The target is a ribosomal-protein-alanine N-acetyltransferase from Propionibacteriales. Its binding site spans the N-terminal strand, neighbouring strands and loops, and an arginine-rich helix, so nonpolar surface lies beside a cluster of positive charge.

Target sequence: MVVLRPARLDDLAALRALETACFGRDAWSESALRDELAAVPGTRFVVVAVDRGQDEEVVGYASLFAVAETADVQRIAVRPDWRRRGVGRRLLRALLDEADLRGCREALLEVRADNAAAIAMYERAGFEAIARRPGYYRGEADALVLRLAPLHGSSG

Starting 67-residue minibinder: SRVEELKRRYAEAQGVFDDEMAELNEEVWDFFEEIEAKRDRSEEDERTLKELRKLQMAIYWAYARSR

Structure prediction before any mutation:
């Protein structure tokens, strides 16, 4: 069973391991992760997904930057052996709910154009591509800029 | 209703995160994902999603306090 909770500073080693496993050369540094955790709850919201079955292991995390009416989905990382089990979708939902709670009207993100699985997940949540940034990832891949609006729970 | 049953079970736990709360969390997420996957959600579906999000947040903080 996977349970979500706020990230804490003592998750730092787990977050670093996730970054390396998921992003390789594009992994955030330890100092960047520490700064991210220190900025909670101000403009940041950082959530972890925990496997309660065995030692409450952190199997994923996500980070949101929210200022004024715009939220930026900064990161969603799921350990490779936990992918395709809905963990990423639950993390994304948690970020969007927090953005809505903070009064954001839209969410934005960048994603590699060749990451079909992530793009499919974002599109299911209602994100639409609004731009493409050639060579954004070290000249090796384009970024798609995706946008979800309106952000709120939609009925209201 | 199904969402009212889930809310009652949450209230009975009085904020304590135990194995029953973990099971409740899974049921809340399963129901949420079932409704979210619908192509044409009704107004009632949207109201149910709002209630489920409140439960998700409440359980999230219950777990946070337990850790």
């Amino acid at each position: 069973m996977v349970v979500l909770r706020p990230a804490r500073l003592d998750d730092l080693a787990a977050l670093r391991a996730l970054e390396t496993a998921c992003f390789g050369r594009d992994a955030w540094s330890e100092s960047a992760l520490r700064d991210e955790l220190a900025a909670v709850p101000g403009t940041r919201f950082v959530v972890v997904a925990v496997d309660r079955g065995q030692d409450e292991e952190v199997v994923g995390y996500a980070s949101l930057f929210a200022v004024a009416e715009t939220a930026d989905v900064q990161r969603i990382a799921v350990r490779p052996d936990w992918r395709r089990r809905g963990v990423g979708r639950r993390l994304l939902r948690a970020l969007l709910d927090e953005a809505d709670l903070r009064g954001c009207r839209e969410a934005l993100l960048e994603v590699r154009a060749d990451n079909a699985a992530a793009i499919a997940m974002y599109e299911r949540a209602g994100f639409e591509a609004i731009a493409r940034r050639p060579g954004y990832y070290r000249g090796e891949a384009d970024a798609l800029v995706l946008r979800l609006a309106p952000l709120h729970g939609s009925s209201g | 209703s199904r969402v009212e049953e889930l809310k009652r079970r949450y209230a009975e736990a009085q904020g304590v995160f135990d194995d029953e709360m973990a099971e409740l969390n899974e049921e809340v997420w399963d129901f949420f994902e079932e409704i979210e996957a619908k192509r044409d959600r009704s107004e009632e579906d949207e109201r149910t999603l709002k209630e489920l999000r409140k439960l998700q947040m409440a359980i999230y903080w219950a777990y946070a306090r337990s850790r």

At the outset, binder helix 2 runs past target Met1, Arg90 and Arg93, while helix 3 covers the target strand from Val3 to Pro6. All structures and binding effects described here are computed, and none is measured. Each round is compared with the parent sequence, meaning the best design up to that point, and every mutation is in the binder.

## Round 1: position 54

With arginine in place of Lys54, predicted affinity for the target worsens sharply. The lysine, on helix 3, has no stable target contact, yet the variant cannot be placed reliably on the target. The contacts do not explain this result.

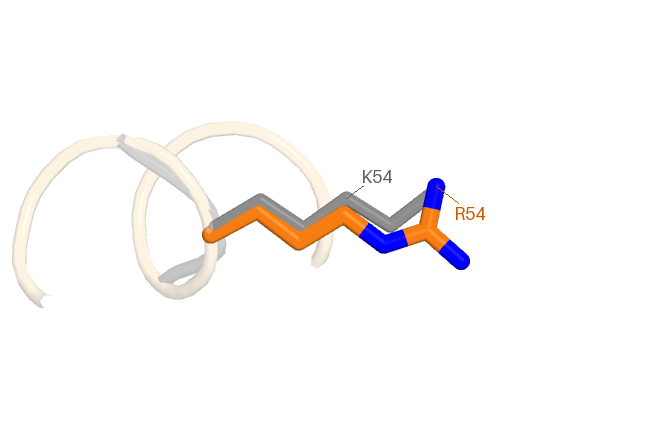
Arginine in place of Lys54, overlaid on the parent pose, with the old side chain gray and the new one orange; target residues, blue in close-ups, are too distant to appear. Each close-up shows one of several predicted models, with close polar atoms joined by dashes; some don't hold up in repeat predictions, and the text doesn't count them.

## Round 2: position 29

Aspartate in place of Trp29 is predicted to give a much poorer binder than the parent sequence. This helix 2 tryptophan rests against target Arg90 and Arg93, and the variant has no dependable bound arrangement. Aspartate complements their charge, but probably cannot replace the broad ring surface on which arginine side chains can lie.

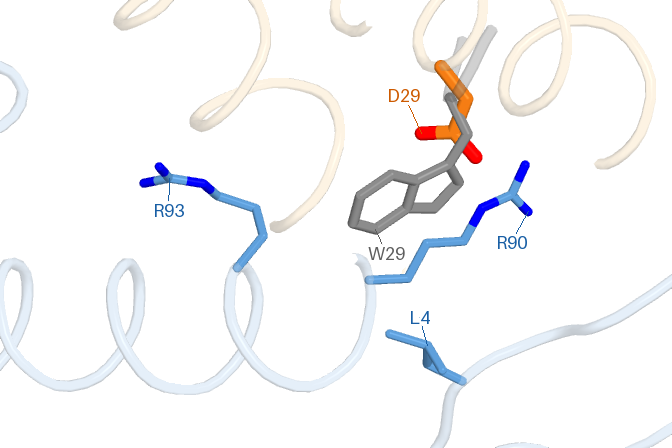
Aspartate in place of Trp29, overlaid on the parent pose beside target Leu4, Arg90 and Arg93.

## Round 3: position 60

The computed outcome of serine in place of Tyr60 is a large loss of target engagement. From helix 3, the tyrosine covers target Leu4, Arg5, Pro6 and Phe45. With serine, no convincing complex emerges, plausibly because a small polar group leaves this largely nonpolar patch uncovered.

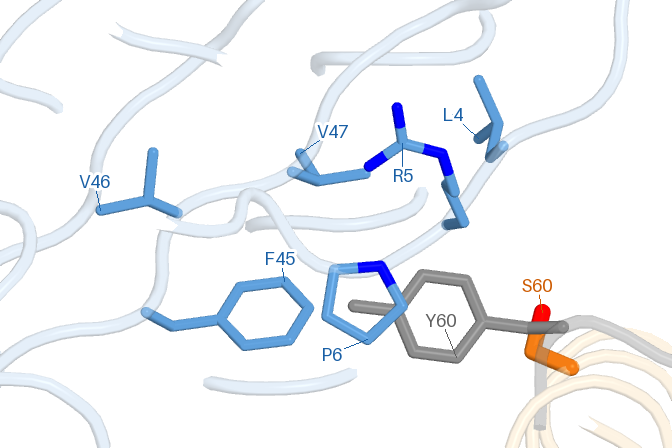
Serine in place of Tyr60, overlaid on the parent pose near target Leu4, Arg5, Pro6 and Phe45.

## Round 4: position 29

With glutamate in place of Trp29, modelled affinity falls steeply. The ring that lies against target Arg90 and Arg93 is removed, and the binder's placement becomes uncertain. Glutamate reaches farther than aspartate yet also fails, suggesting that packing surface matters more here than opposite charge.

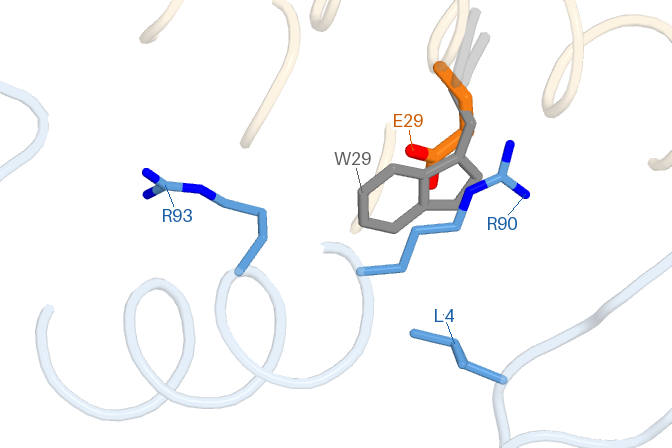
Glutamate in place of Trp29, overlaid on the parent pose beside target Leu4, Arg90 and Arg93.

## Round 5: position 32

Tyrosine in place of Phe32 is expected to make a better binder than the parent sequence. The helix 2 ring still lies against target Arg93 and now also hydrogen bonds to it, which may account for the gain. Binder Arg53 also settles against that arginine, while salt bridges from binder Asp30 to target Arg90 and from binder Glu36 to target Arg93 disappear. The mutation is carried forward.

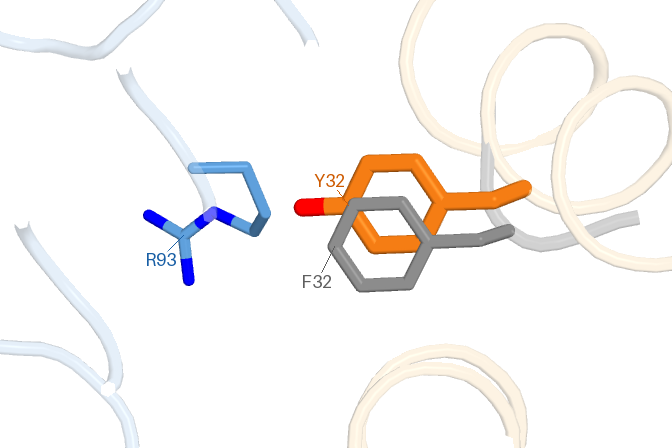
Tyrosine in place of Phe32, with target Arg93.

## Round 6: position 33

The predicted outcome of aspartate in place of Glu33 is improved engagement. In the parent sequence, this helix 2 glutamate only grazes target Gly86, Arg89, Arg90 and Arg124. Aspartate forms a salt bridge with Arg89, so the shorter side chain appears to position the same charge more usefully. Binder Glu23 also gains contact with target Met1. The mutation is kept.

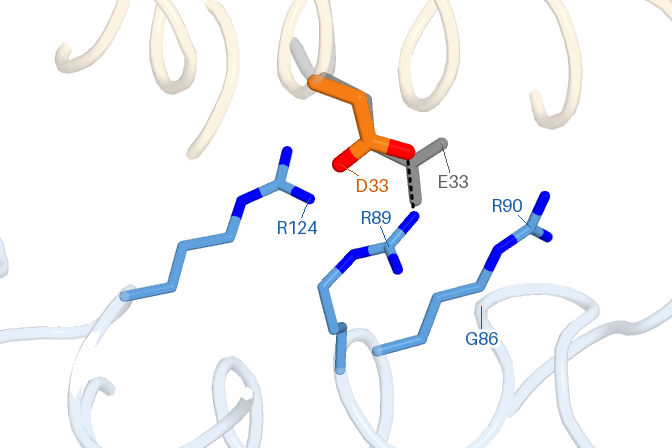
Aspartate in place of Glu33, with target Gly86, Arg89, Arg90 and Arg124.

## Round 7: positions 25 and 64

With lysine in place of Asn25 and isoleucine in place of Ala64, computed affinity worsens greatly. Asn25, on helix 2, hydrogen bonds to the backbone of target Val2, and Ala64, on helix 3, sits against target Pro6. The variant has no well-defined binding mode. A lost hydrogen bond or crowding at the proline could be responsible, but the two effects cannot be separated.

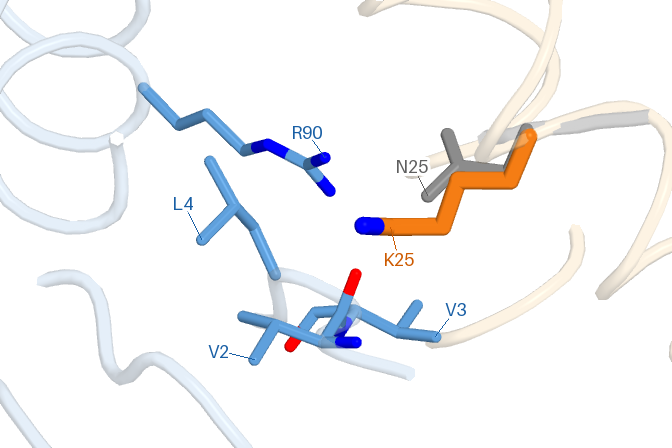
Lysine in place of Asn25, overlaid on the parent pose near target Val2, Val3, Leu4 and Arg90.

## Round 8: position 17

Tyrosine in place of Phe17 is modelled as a far poorer binder than the parent sequence. Either ring at this loop position contacts target Val3 and Arg52, and the only contact lost is between binder Glu23 and target Met1. That hardly explains so large a decline.

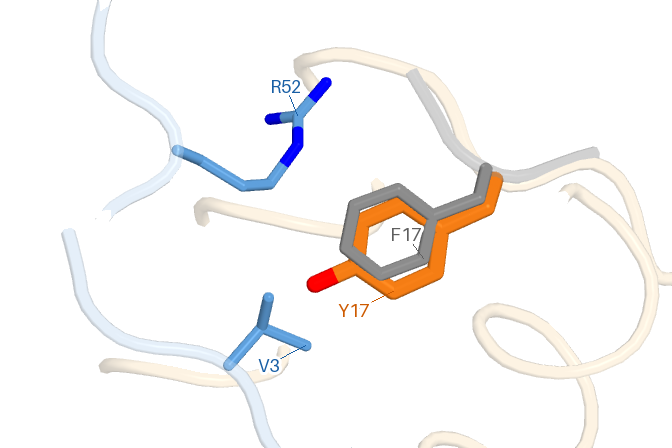
Tyrosine in place of Phe17, with target Val3 and Arg52.

## Round 9: position 60

The computed effect of leucine in place of Tyr60 is an improvement in engagement. Leucine keeps the contacts with target Leu4, Arg5 and Pro6 but not Phe45. Elsewhere, binder Met57 gains packing against target Ala94 and Asp97, and binder Glu36 pairs with target Arg89. Binder Glu23 and Arg67 lose their packing against target Met1 and Arg5, respectively, and binder Glu26 loses a hydrogen bond to the backbone of target Val2.

Taken with the serine result, this suggests that position 60 needs nonpolar bulk but no ring. Leucine joins the parent sequence.

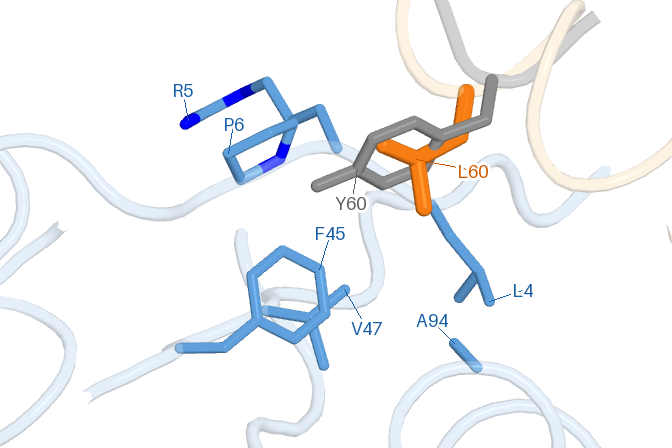
Leucine in place of Tyr60, with target Leu4, Arg5, Pro6, Phe45, Val47 and Ala94.

## Round 10: position 63

With alanine in place of Tyr63, predicted affinity drops sharply. The helix 3 tyrosine lies across target Val3, Arg5 and Val50 and hydrogen bonds to target Glu56, whereas alanine scarcely reaches the strand. Binder Phe17 also parts from target Val3 and Arg52. New contacts, from binder Met57 to target Glu98 and from binder Leu60 and Trp61 to target Phe45, apparently cannot make up for the missing ring.

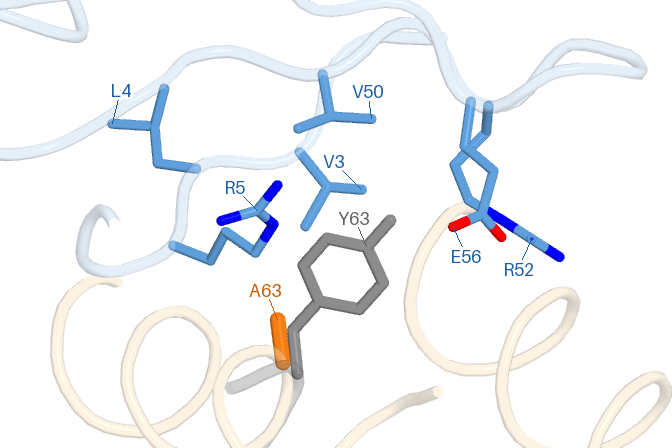
Alanine in place of Tyr63, with target Val3, Arg5, Val50 and Glu56.

## Round 11: position 26

Phenylalanine in place of Glu26 is expected to give a much weaker binder than the parent sequence. The helix 2 glutamate touches target Met1 and forms a salt bridge with target Arg90, while the variant finds no reliable position on the target. Loss of the charge pair, the bulk of the ring, or both may be the cause.

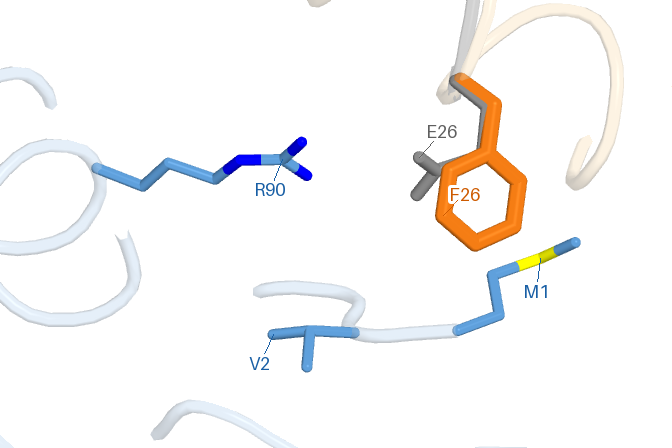
Phenylalanine in place of Glu26, overlaid on the parent pose near target Met1, Val2 and Arg90.

## Round 12: position 32

The modelled outcome of leucine in place of Tyr32 is a large loss of engagement. Tyrosine rests against target Arg93, which leucine only brushes. Binder Glu36 trades its salt bridges with target Arg89 and Arg124 for one with Arg93, and binder Ala22 leaves target Arg52. Binder Trp29 and Met57 gain contacts with target Leu4 and Leu101, respectively. Since phenylalanine and tyrosine both pack against Arg93, a flat ring seems to suit it better than a branched chain.

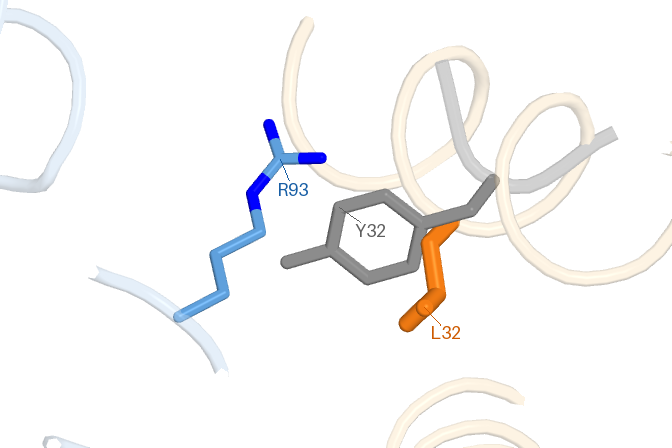
Leucine in place of Tyr32, with target Arg93.

## Round 13: position 26

With lysine in place of Glu26, computed affinity worsens. Contact with target Met1 survives, but the salt bridge to target Arg90 does not. Binder Asp33 now pairs with that arginine, and binder Met57 reaches target Glu98, which may cushion the loss. Both replacements tried at position 26 point to a preference for negative charge.

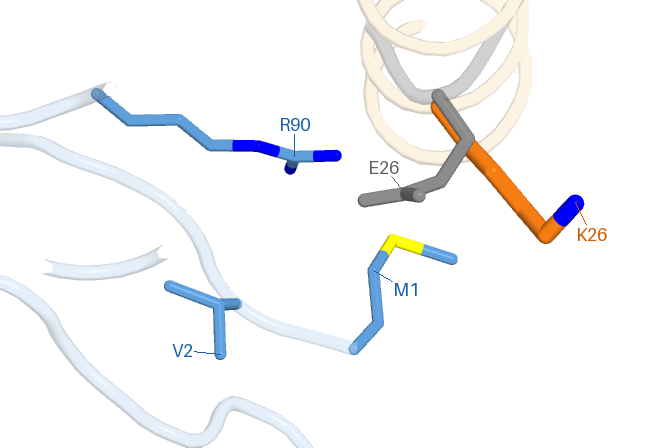
Lysine in place of Glu26, with target Met1, Val2 and Arg90.

## Round 14: positions 22 and 67

Valine in place of Ala22, together with lysine in place of Arg67, is predicted to give a better binder than the parent sequence. On helix 2, valine keeps alanine's contacts with target Met1 and Arg52 and adds Val3. At the binder's C-terminus, lysine retains the salt bridge to target Glu56 and touches target Arg8, though it comes near the like charge of target Arg52.

Binder Asn25 also gains contact with target Val3. Binder Phe17 and Asp19 lose their interactions with target Arg52, and binder Tyr63 loses its hydrogen bond to target Glu56. Fuller packing around Val3 may outweigh these losses, but neither mutation can be credited alone. Both are carried forward.

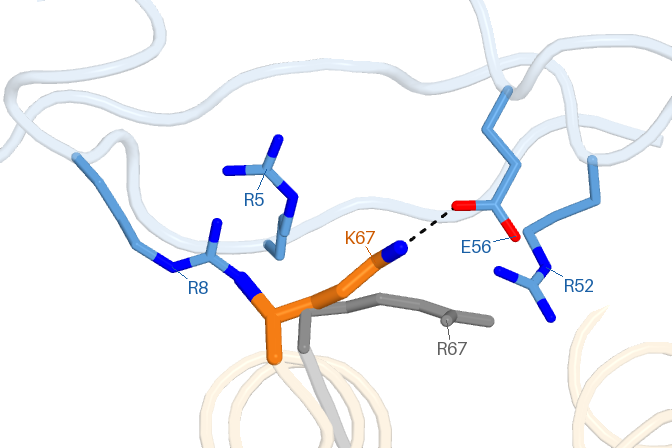
Lysine in place of Arg67, with target Arg5, Arg8, Arg52 and Glu56.

## Round 15: position 63

The predicted outcome of arginine in place of Tyr63 is a severe loss of engagement. Tyrosine covers target Val3, Arg5 and Val50, and the variant yields no trustworthy complex. A flexible positive side chain is probably a poor match for valines flanked by arginine. As with alanine, the ring appears hard to replace.

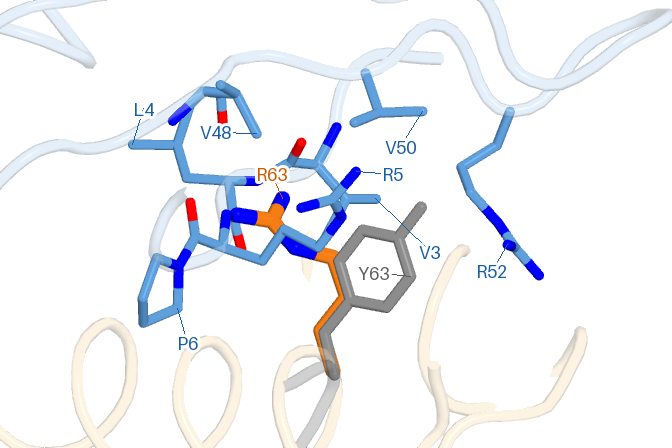
Arginine in place of Tyr63, overlaid on the parent pose near target Val3, Arg5, Val50 and Arg52.

## Round 16: position 57

With threonine in place of Met57, modelled affinity is roughly maintained. The helix 3 methionine contacts target Ala94, Asp97 and Glu98, whereas threonine only skims Asp97. Those contacts therefore seem to contribute little. The parent sequence keeps methionine.

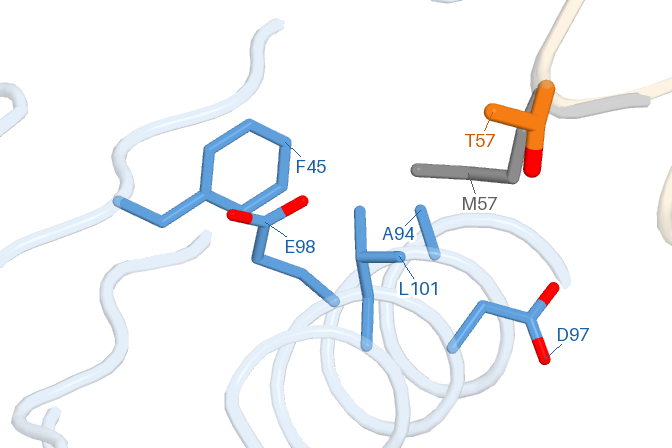
Threonine in place of Met57, with target Phe45, Ala94, Asp97, Glu98 and Leu101.

## Round 17: positions 29 and 50

Aspartate in place of Trp29, with arginine in place of Lys50, is expected to make a far poorer binder than the parent sequence. The tryptophan lies against target Arg90 and Arg93, while the helix 3 lysine has no lasting target contact. The variant's placement is unresolved. Round 2 suggests that the aspartate could suffice to cause the loss, and the arginine's own effect is unknown.

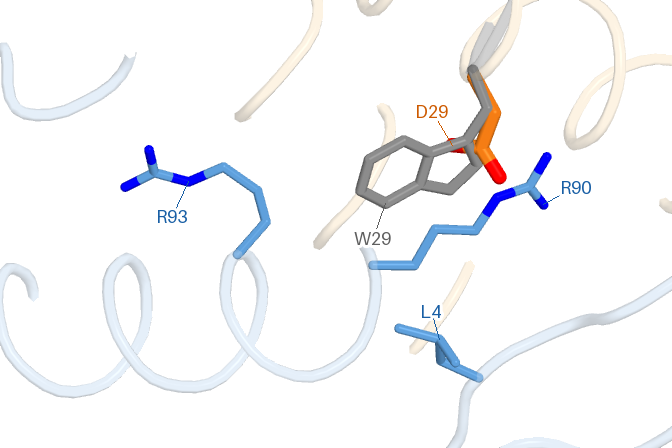
Aspartate in place of Trp29, overlaid on the parent pose beside target Leu4, Arg90 and Arg93.

## Final design and target preferences

The best design carries tyrosine in place of Phe32, aspartate in place of Glu33, leucine in place of Tyr60, valine in place of Ala22 and lysine in place of Arg67. It is predicted to bind far better than the starting design, and its interface is modelled with confidence.

Final sequence: SRVEELKRRYAEAQGVFDDEMVELNEEVWDFYDEIEAKRDRSEEDERTLKELRKLQMAILWAYARSK

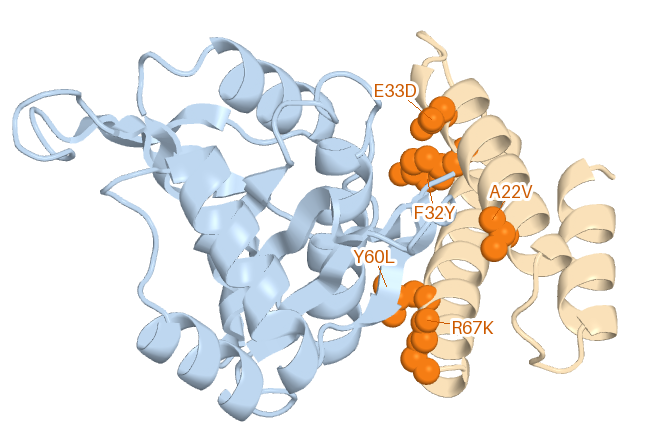
The final complex, with the target pale blue, the binder pale orange and the side chains that differ from the start as orange spheres.

Against the target's arginine-rich helix, the predictions favor aromatic rings and acids, each in its own place. Binder Trp29 and Tyr32 supply flat surfaces for target Arg90 and Arg93, while binder Glu26 and the short Asp33 pair with target Arg90 and Arg89, respectively. Along the target's N-terminal strand, they favor leucine at binder position 60, tyrosine at 63 and phenylalanine at 17. Support for binder Val22 and Lys67, and for retaining Asn25 and Ala64, comes only from paired mutations. Position 57 tolerates the smaller threonine.

The predictions disfavor acids at binder position 29, leucine at 32, phenylalanine or lysine at 26, serine at 60, and alanine or arginine at 63. Even conservative exchanges, such as tyrosine at 17 or arginine at 54, can carry a large predicted cost that the contacts do not reveal.